The target is CheX, a chemotaxis protein from Desulfosarcina, and the sequence used here may represent a single domain of it. The site lies across several of its helices and their adjoining loops, where methionines and phenylalanines sit among acidic and polar residues. The binder is a three-helix minibinder of 75 residues. All structures and binding effects described here are computed predictions, not measurements.

Target sequence: MDKNLLLEAMKASISEVLETMFFMPVDFGPTDEKSAESIATINPVAARLEFSGSEKGCFHLQVPEALARNISADFMGIDPTRLTRDDVTGTVNEMINMLAGNTLSHYDPTVAFDLSVPEKVPAEKQPPERTGASAMVRLHIQTLDNRMLLAVTFRE

Starting binder: RRPRERRRREIYPIFKRLSDKQLERLEEFFEKILDAFLAAAEDDDDDDASEHDRRFRERLEMFFEVYDEFRAEQQ

Here is the predicted structure of the unmutated complex.
């Protein structure tokens, strides 16, 4: 795993998907562990997605609840008063689906990875996979008035 | 640059980088949204819903337009 190449692939994927599909301009903050711990003490809407192929691992997406609701209402065209929890989790699941596919393609365009169905994750299971030989790359995504996290863990 | 051409240049690579299964799931998700939108629009007599509906319709049109072009080129 080439960490710098992966970070650049993540940035490219995030910018393309969020700006194009969700009309969300973003910037990237420093990769620090204090920000990740701050997200863990909030109760965000979280999803994970596993991949396999020449390498295997997992994507993790964490979106603060207020931001996730705003994205979902706008993306699905649903009145915020009628928005359900399943609408919000469905939206976050589609976000991680597009981000994972685009990140892996940017990272290694010569390999077709197999990606799982996105799954929601309870916030108390964060950070999810720091046991054993796993390596994690975290990228904080700054929006206009909020922040979300995309992380990638590789496994052997 | 024309907005349509800029959108095509930015969106098309996103679809190209997804697997057929991912594209199928995304299409199904948007079809559910479209069906719900059309059902709700039948009851909408109020002007203040029109701006929200216009933005939403533009997003759906963008998705299906680029998606159809992508699929046509695969044949």
């Amino acid at each position: 795993m080439d960490k710098n190449l992966l970070l650049e692939a993540m940035k490219a994927s995030i910018s393309e998907v969020l700006e194009t599909m969700f009309f969300m301009p973003v910037d990237f903050g420093p990769t620090d562990e204090k920000s990740a711990e701050s997200i863990a003490t909030i109760n965000p809407v979280a999803a994970r997605l596993e991949f396999s192929g020449s390498e295997k691992g997992c994507f993790h997406l964490q979106v603060p609840e207020a931001l996730a609701r705003n994205i979902s209402a706008d993306f699905m065209g649903i009145d915020p008063t009628r928005l359900t929890r399943d609408d919000v989790t469905g939206t976050v699941n589609e976000m991680i689906n597009m981000l994972a596919g685009n990140t892996l393609s940017h990272y290694d365009p010569t390999v077709a990875f197999d990606l799982s169905v996105p799954e929601k994750v309870p916030a108390e299971k964060q950070p999810p996979e720091r046991t054993g030989a796993s390596a994690m790359v975290r990228l904080h995504i700054q929006t206009l008035d909020n922040r979300m996290l995309l992380a990638v863990t590789f496994r052997e | 640059r024309r907005p349509r051409e800029r959108r095509r240049r930015e969106i098309y690579p996103i679809f190209k980088r997804l697997s057929d299964k991912q594209l199928e799931r995304l299409e199904e998700f948007f079809e559910k949204i479209l069906d719900a939108f059309l059902a709700a629009a039948e009851d909408d007599d109020d002007d203040d819903a029109s701006e929200h509906d216009r933005r939403f319709r533009e997003r759906l049109e963008m998705f299906f337009e680029v998606y159809d072009e992508f699929r046509a080129e695969q044949q």

In the starting model, binder helix 1 lays I11 and I14 against target T20 and M21, while its R17 pairs with target E16. Binder L18 and L26 rest on target M98, and F29, F30 and I33 of helix 2 cover the patch formed by target M21, F75 and M76. Helix 3 meets target D74 through G77. Each round mutates the best design so far, called the template, and is judged against it.

Round 1 makes S19Q, a predicted winner for binding the target. The serine, in the loop between binder helices 1 and 2, has no steady contact with CheX. Glutamine hydrogen-bonds to the backbone of target F113 and packs against L115. Binder K21 also gains a hydrogen bond to the L115 backbone, while binder R17 loses one to target H106. The likely advantage is reach, since the longer side chain carries an amide out to the backbone of a target loop. S19Q enters the template.

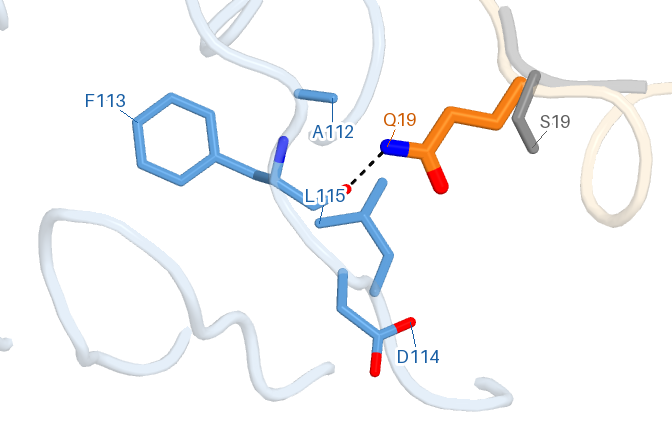
S19Q beside target F113 and L115, with the old side chain in gray, the new one in orange and target residues in blue. In every panel, a dashed line is a polar contact in that particular model; the description keeps to bonds found in a majority of the models.

Round 2 tests I11V, and this variant is predicted to bind no differently. Isoleucine at this helix 1 position packs against target T20 and M21, and valine keeps the same partners. The methyl group it lacks appears to contribute little. The template is unchanged.

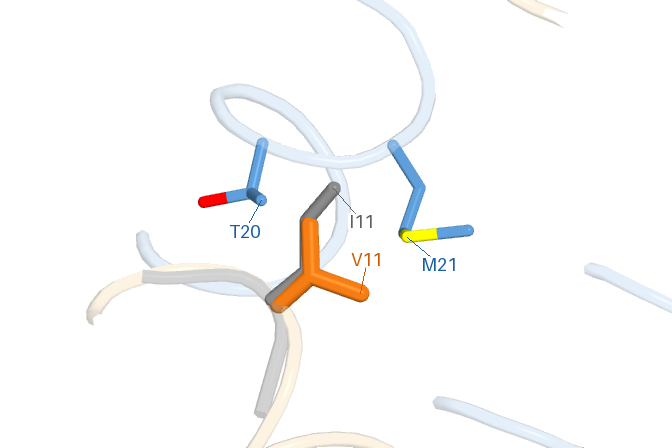
I11V with target T20 and M21.

Round 3 introduces R7N, which in silico should not alter affinity for the target. The arginine, early in helix 1, lies against target F23, whereas the shorter asparagine finds no lasting partner. A contact can thus appear in a model and yet seem to carry little weight. The template keeps R7.

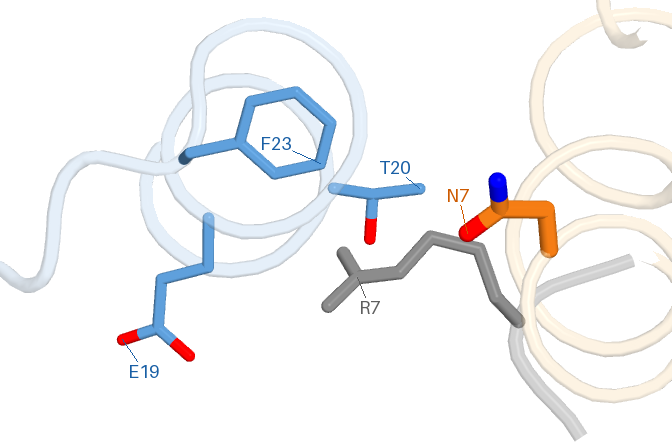
R7N near target E19, T20 and F23.

Round 4 applies E10A/I14V, after which the modelled interface is plausibly as stable as before. Both positions are in helix 1. Binder E10 only grazes target T20, and alanine likewise brushes T20 and E16. Binder I14 packs against target V17, T20 and M21; valine keeps V17 and adds E16 but no longer reaches T20 or M21. The backbone hydrogen bond from position 14 to target N102 survives. A smaller branched hydrophobe seems acceptable here, although the paired mutations could offset each other. Neither is adopted.

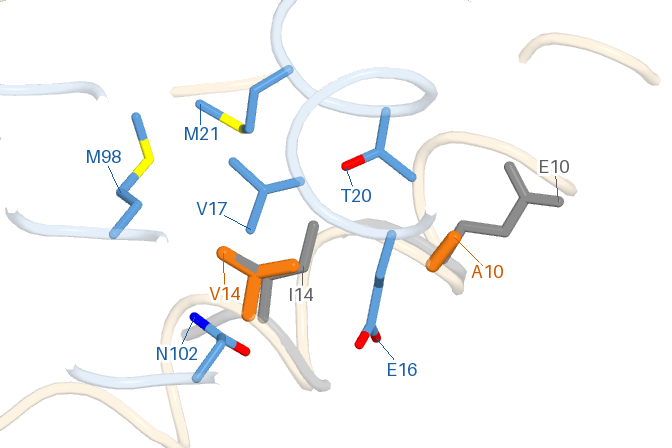
E10A/I14V with target E16, V17, T20, M21 and N102.

Round 5 combines Q19L/R59Q, a heavy loser for predicted binding. The variant cannot be placed on CheX with confidence, so only the old contacts are available as clues. Leucine has no side-chain amide to bond with the backbone of target F113, as binder Q19 does. In helix 3, binder R59 packs against target F23 and holds D74 by a salt bridge and a backbone hydrogen bond, and glutamine is both shorter and uncharged. Either mutation, or both, could be responsible. The template stands.

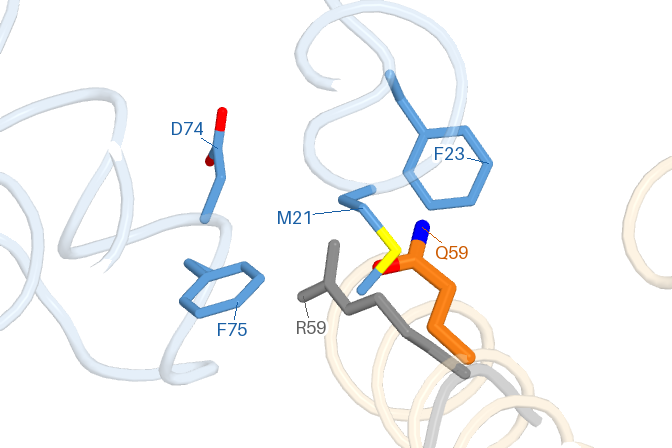
R59Q with target F23, D74 and F75.

Round 6 makes I33M, and the variant is expected to bind about as well as the template. Isoleucine in helix 2 packs against target M76, and the longer, flexible methionine reaches F75 as well. Binder H52 gains contact with target G77, but binder F30 loses F75, Q19 stops packing on target L115, and Q22 loses a backbone hydrogen bond to target N97. Gains and losses apparently cancel, and I33 stays.

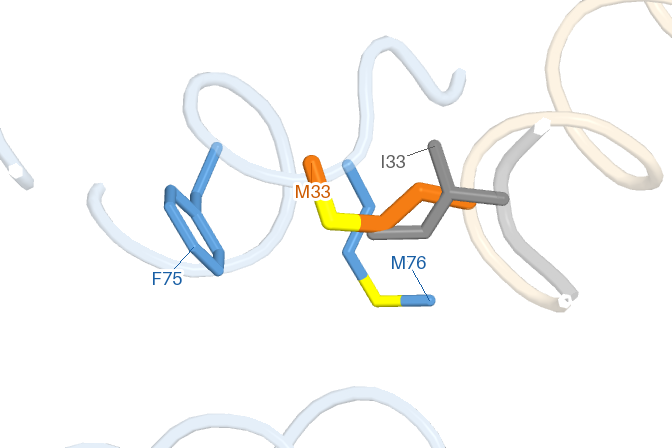
I33M against target F75 and M76.

Round 7 tests R7T/L26D, which in silico should sharply lower affinity. No reliable model of the complex emerges. In the template, binder R7 touches target F23, and L26 in helix 2 packs against target M98. Since R7N was tolerated, suspicion falls on L26D, which would press a negative charge against a methionine and take away the water that solvates it. Threonine at position 7 is not tested alone, however, so this remains an inference. Both mutations are discarded.

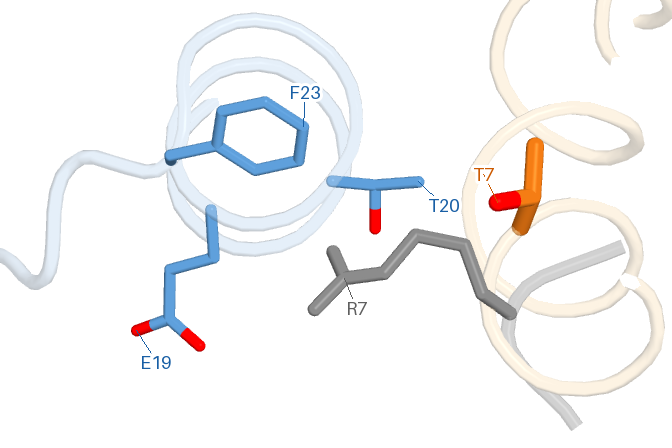
R7T near target E19, T20 and F23, with the variant overlaid on the template's pose.

Round 8 introduces R59K, after which the predicted interface is about as stable as before. Lysine loses arginine's salt bridge to target D74, but it still packs against F23 and bonds to the D74 backbone, and it adds a hydrogen bond to the backbone of F75. The salt bridge itself therefore looks dispensable, at least when a long, positively charged side chain can still reach the backbone carbonyls. The template retains R59.

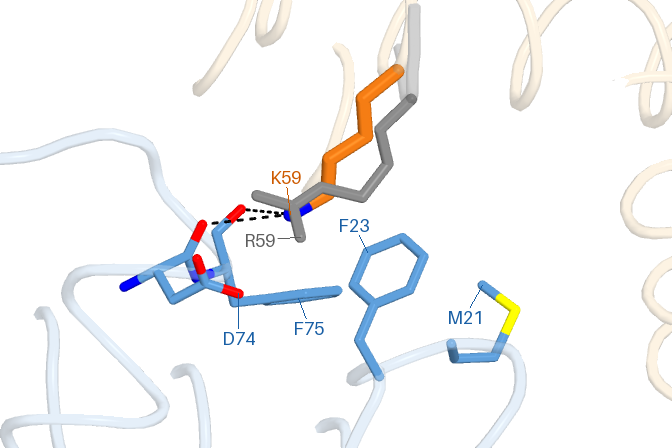
R59K with target F23, D74 and F75.

Round 9 applies I14Q/F30H, predicted to be a serious loser for binding. The variant has no trustworthy docked position. In the template, binder I14 covers target V17, T20 and M21, while F30 in helix 2 packs against target M21 and F75. Both mutations bring polar groups to the largely nonpolar surface around M21, where they would probably give up water without finding good hydrogen-bond partners. Their separate costs cannot be read from this pair, and neither is kept.

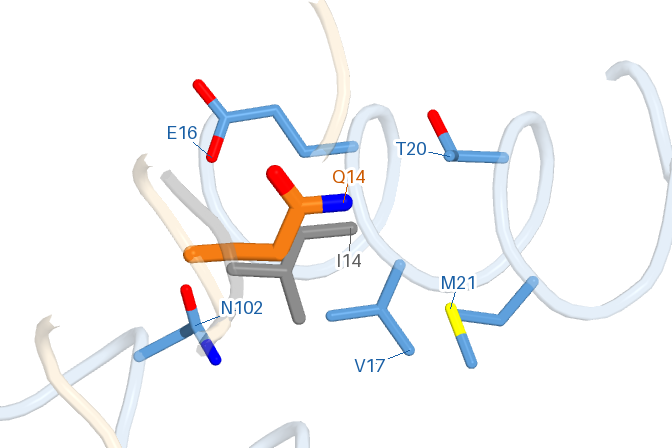
I14Q near target V17, T20 and M21, with the variant overlaid on the template's pose.

Round 10 combines R17Q/L26W, and this variant is predicted to bind far worse. Its placement on the target is too uncertain to interpret. Binder R17 forms a salt bridge with target E16 and lies along N102, S105 and H106; glutamine cannot supply that charge pairing. Tryptophan at binder position 26 is hydrophobic, but may be too bulky for the space leucine fills against target M98. Lost charge and crowding are both plausible causes. The template is unchanged.

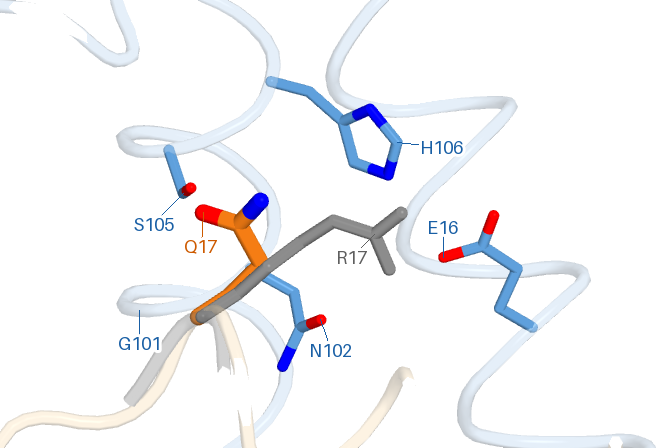
R17Q near target E16, N102, S105 and H106, with the variant overlaid on the template's pose.

Round 11 makes A36R, which in silico should raise affinity for the target. Alanine at this helix 2 position has no steady contact with CheX. Arginine packs against target I78 and forms a salt bridge with D87, while binder R25 loses its packing on target P118. Arginine seems well suited to this spot because its long stem can rest on a hydrophobic residue while its charged tip meets a carboxylate. A36R joins the template.

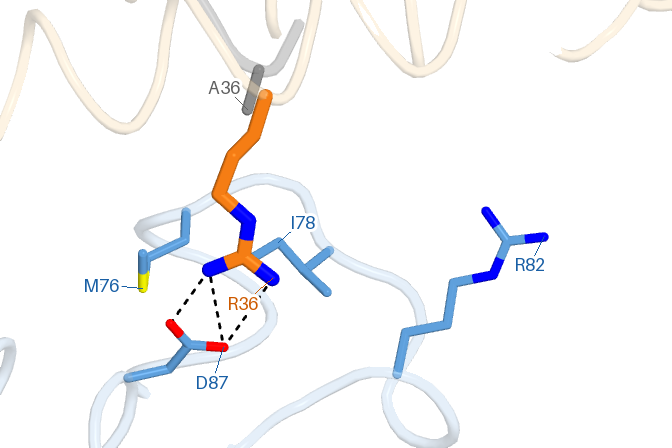
A36R with target M76, I78, R82 and D87.

Round 12 tests L26F/I33T, after which the modelled interface is plausibly less stable. Phenylalanine keeps leucine's contact with target M98 and adds M21, and threonine still touches target M76, as isoleucine does. Binder F15 also gains target M21, and R25 regains P118. The contacts therefore do not explain the decline. The ring may fit awkwardly, or threonine's hydroxyl may suit M76 poorly, but the pair does not distinguish these possibilities. The template keeps L26 and I33.

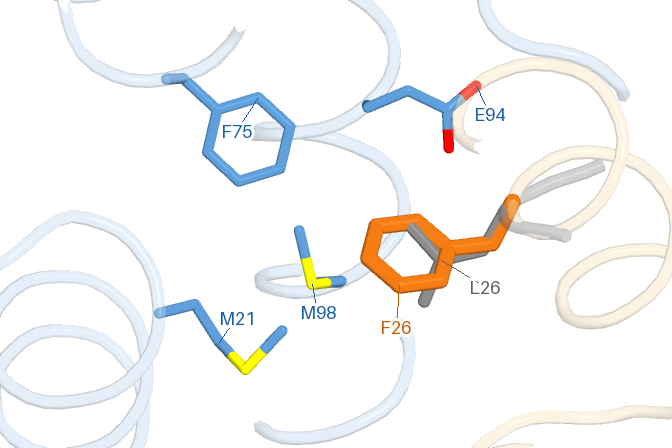
L26F with target M21, F75, E94 and M98.

Round 13 introduces I14S, a pronounced loser for predicted binding. The complex can no longer be modelled with confidence, and here a single mutation is responsible. Isoleucine packs against target V17, T20 and M21, a surface that small, polar serine would leave poorly covered. Together with the tolerated valine of round 4 and the unfavorable glutamine-containing pair of round 9, this suggests that binder position 14 needs a hydrophobic side chain. I14 stays.

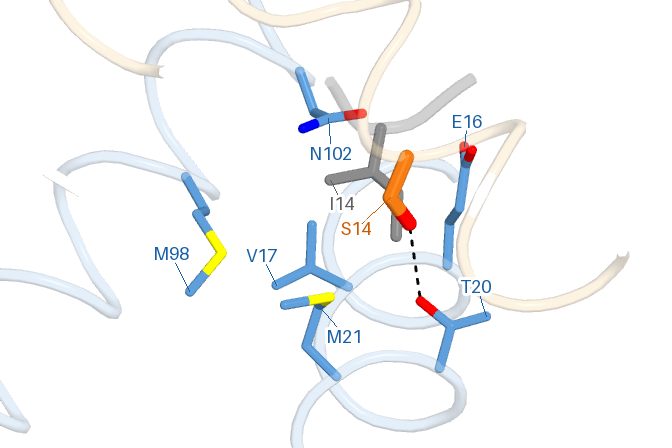
I14S near target V17, T20 and M21, with the variant overlaid on the template's pose.

Round 14 applies K32Y/F63Y, and the variant is predicted to bind better. In helix 2, binder K32 forms a salt bridge with target D87; tyrosine hydrogen-bonds to D87 instead and packs its ring against M76. In helix 3, binder F63 only skims target M21, whereas tyrosine packs against it and bonds to its backbone. Elsewhere, binder F15, R25 and R36 gain packing on target M21, P118 and M76 respectively, while F29 loses M76 and F30 loses F75. Each tyrosine offers a ring to a methionine and a hydroxyl to a polar partner, which may explain the improvement. The credit belongs to the pair, and both enter the template.

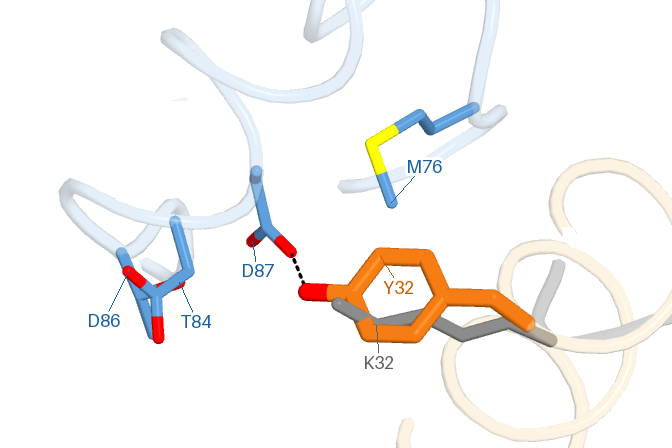
K32Y with target M76 and D87.

Round 15 combines K21H/E42A, which in silico should strengthen binding. Binder K21, near the start of helix 2, has no steady target contact in the current template, and histidine forms a hydrogen bond to the backbone of target L115. Position 42, farther along that helix, makes no lasting contact as either glutamate or alanine. Nearby, however, binder F37 and A40 now pack against target G77 and I78. The gain could come from the new hydrogen bond, from a closer seating of helix 2, or from both. The pair is carried forward.

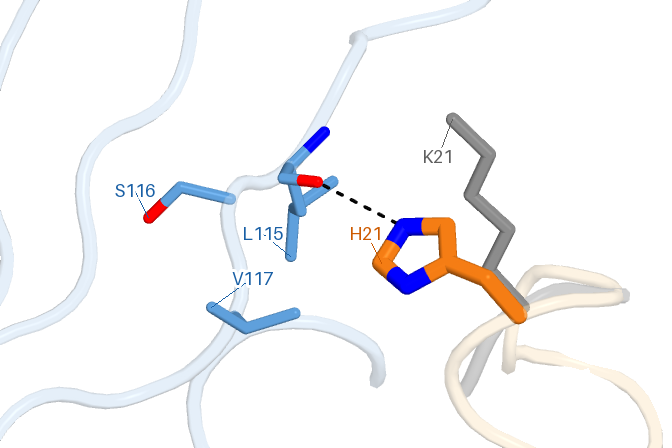
K21H beside target L115, S116 and V117.

Round 16 makes E10K, after which the predicted interface is plausibly more stable. Where glutamate hardly reaches target T20, lysine packs against it, and binder R7 gains a hydrogen bond to the T20 backbone. A positive charge may also suit a target helix bearing E16 and E19, although lysine forms no salt bridge. The alanine-containing pair of round 4 brought no gain, hinting that lysine offers more than removal of the acid. E10K joins the template.

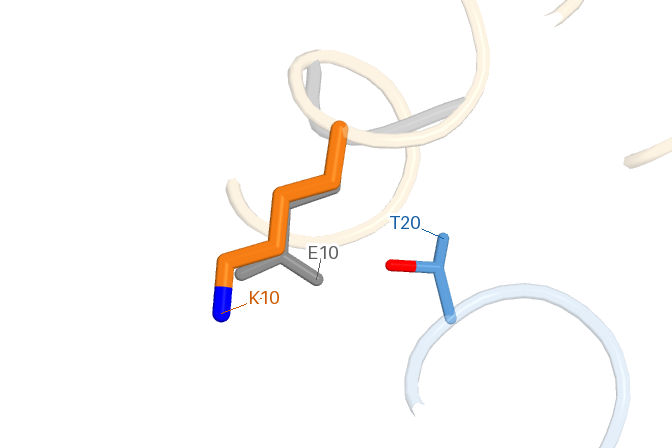
E10K against target T20.

Round 17 tests F56K, a predicted loser for binding the target. The phenylalanine in helix 3 packs across target F75, M76 and G77, whereas lysine retains only G77. A narrow, charged side chain is probably a poor substitute for a broad ring on this nonpolar patch. The template keeps F56.

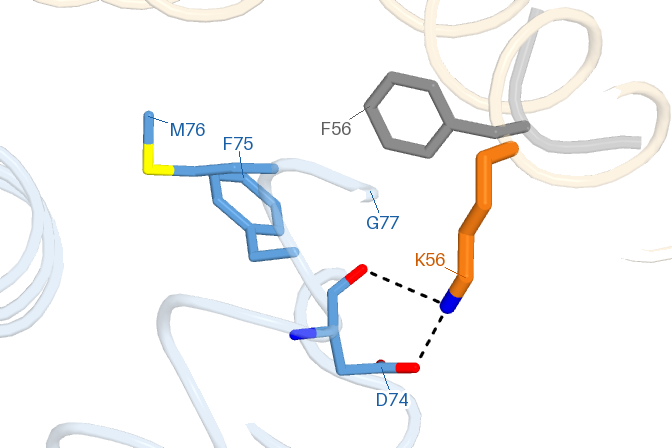
F56K with target D74, F75, M76 and G77.

The best design overall is the template from round 16, carrying E10K/S19Q/K21H/K32Y/A36R/E42A/F63Y. It is predicted to bind far better than the starting design, and its interface is modelled with confidence.

Final binder: RRPRERRRRKIYPIFKRLQDHQLERLEEFFEYILDRFLAAAADDDDDDASEHDRRFRERLEMYFEVYDEFRAEQQ

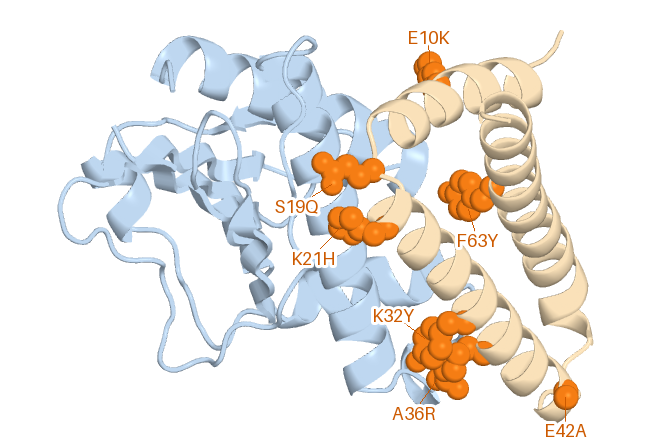
The final complex, with the target in pale blue, the binder in pale orange and the side chains that differ from the start as orange spheres.

The predictions favor a binder that keeps the nonpolar center of this site covered. The clearest requirements are a branched hydrophobe at binder position 14, against target V17, T20 and M21, and a large nonpolar residue such as F56, against target F75 and M76. Binder L26 on target M98, and F29, F30 and I33 around target F75, are also best preserved, though F29 is never mutated and the losses involving the others come from paired mutations. Position 11 accepts valine and position 33 methionine, and position 7 can give up its arginine.

Around that center, the models favor side chains long enough to reach polar partners: glutamine at binder position 19 for the backbone of target F113 and L115, arginine at 36 for target D87, and lysine at 10 against target T20. Tyrosines at 32 and 63, facing target M76 and M21, are favored as a pair, as is H21 with A42. Arginine or lysine at 59 suits target D74, and R17 is worth retaining opposite target E16. The changes to avoid are polar or charged residues in the hydrophobic center and, more tentatively, aromatic bulk at position 26.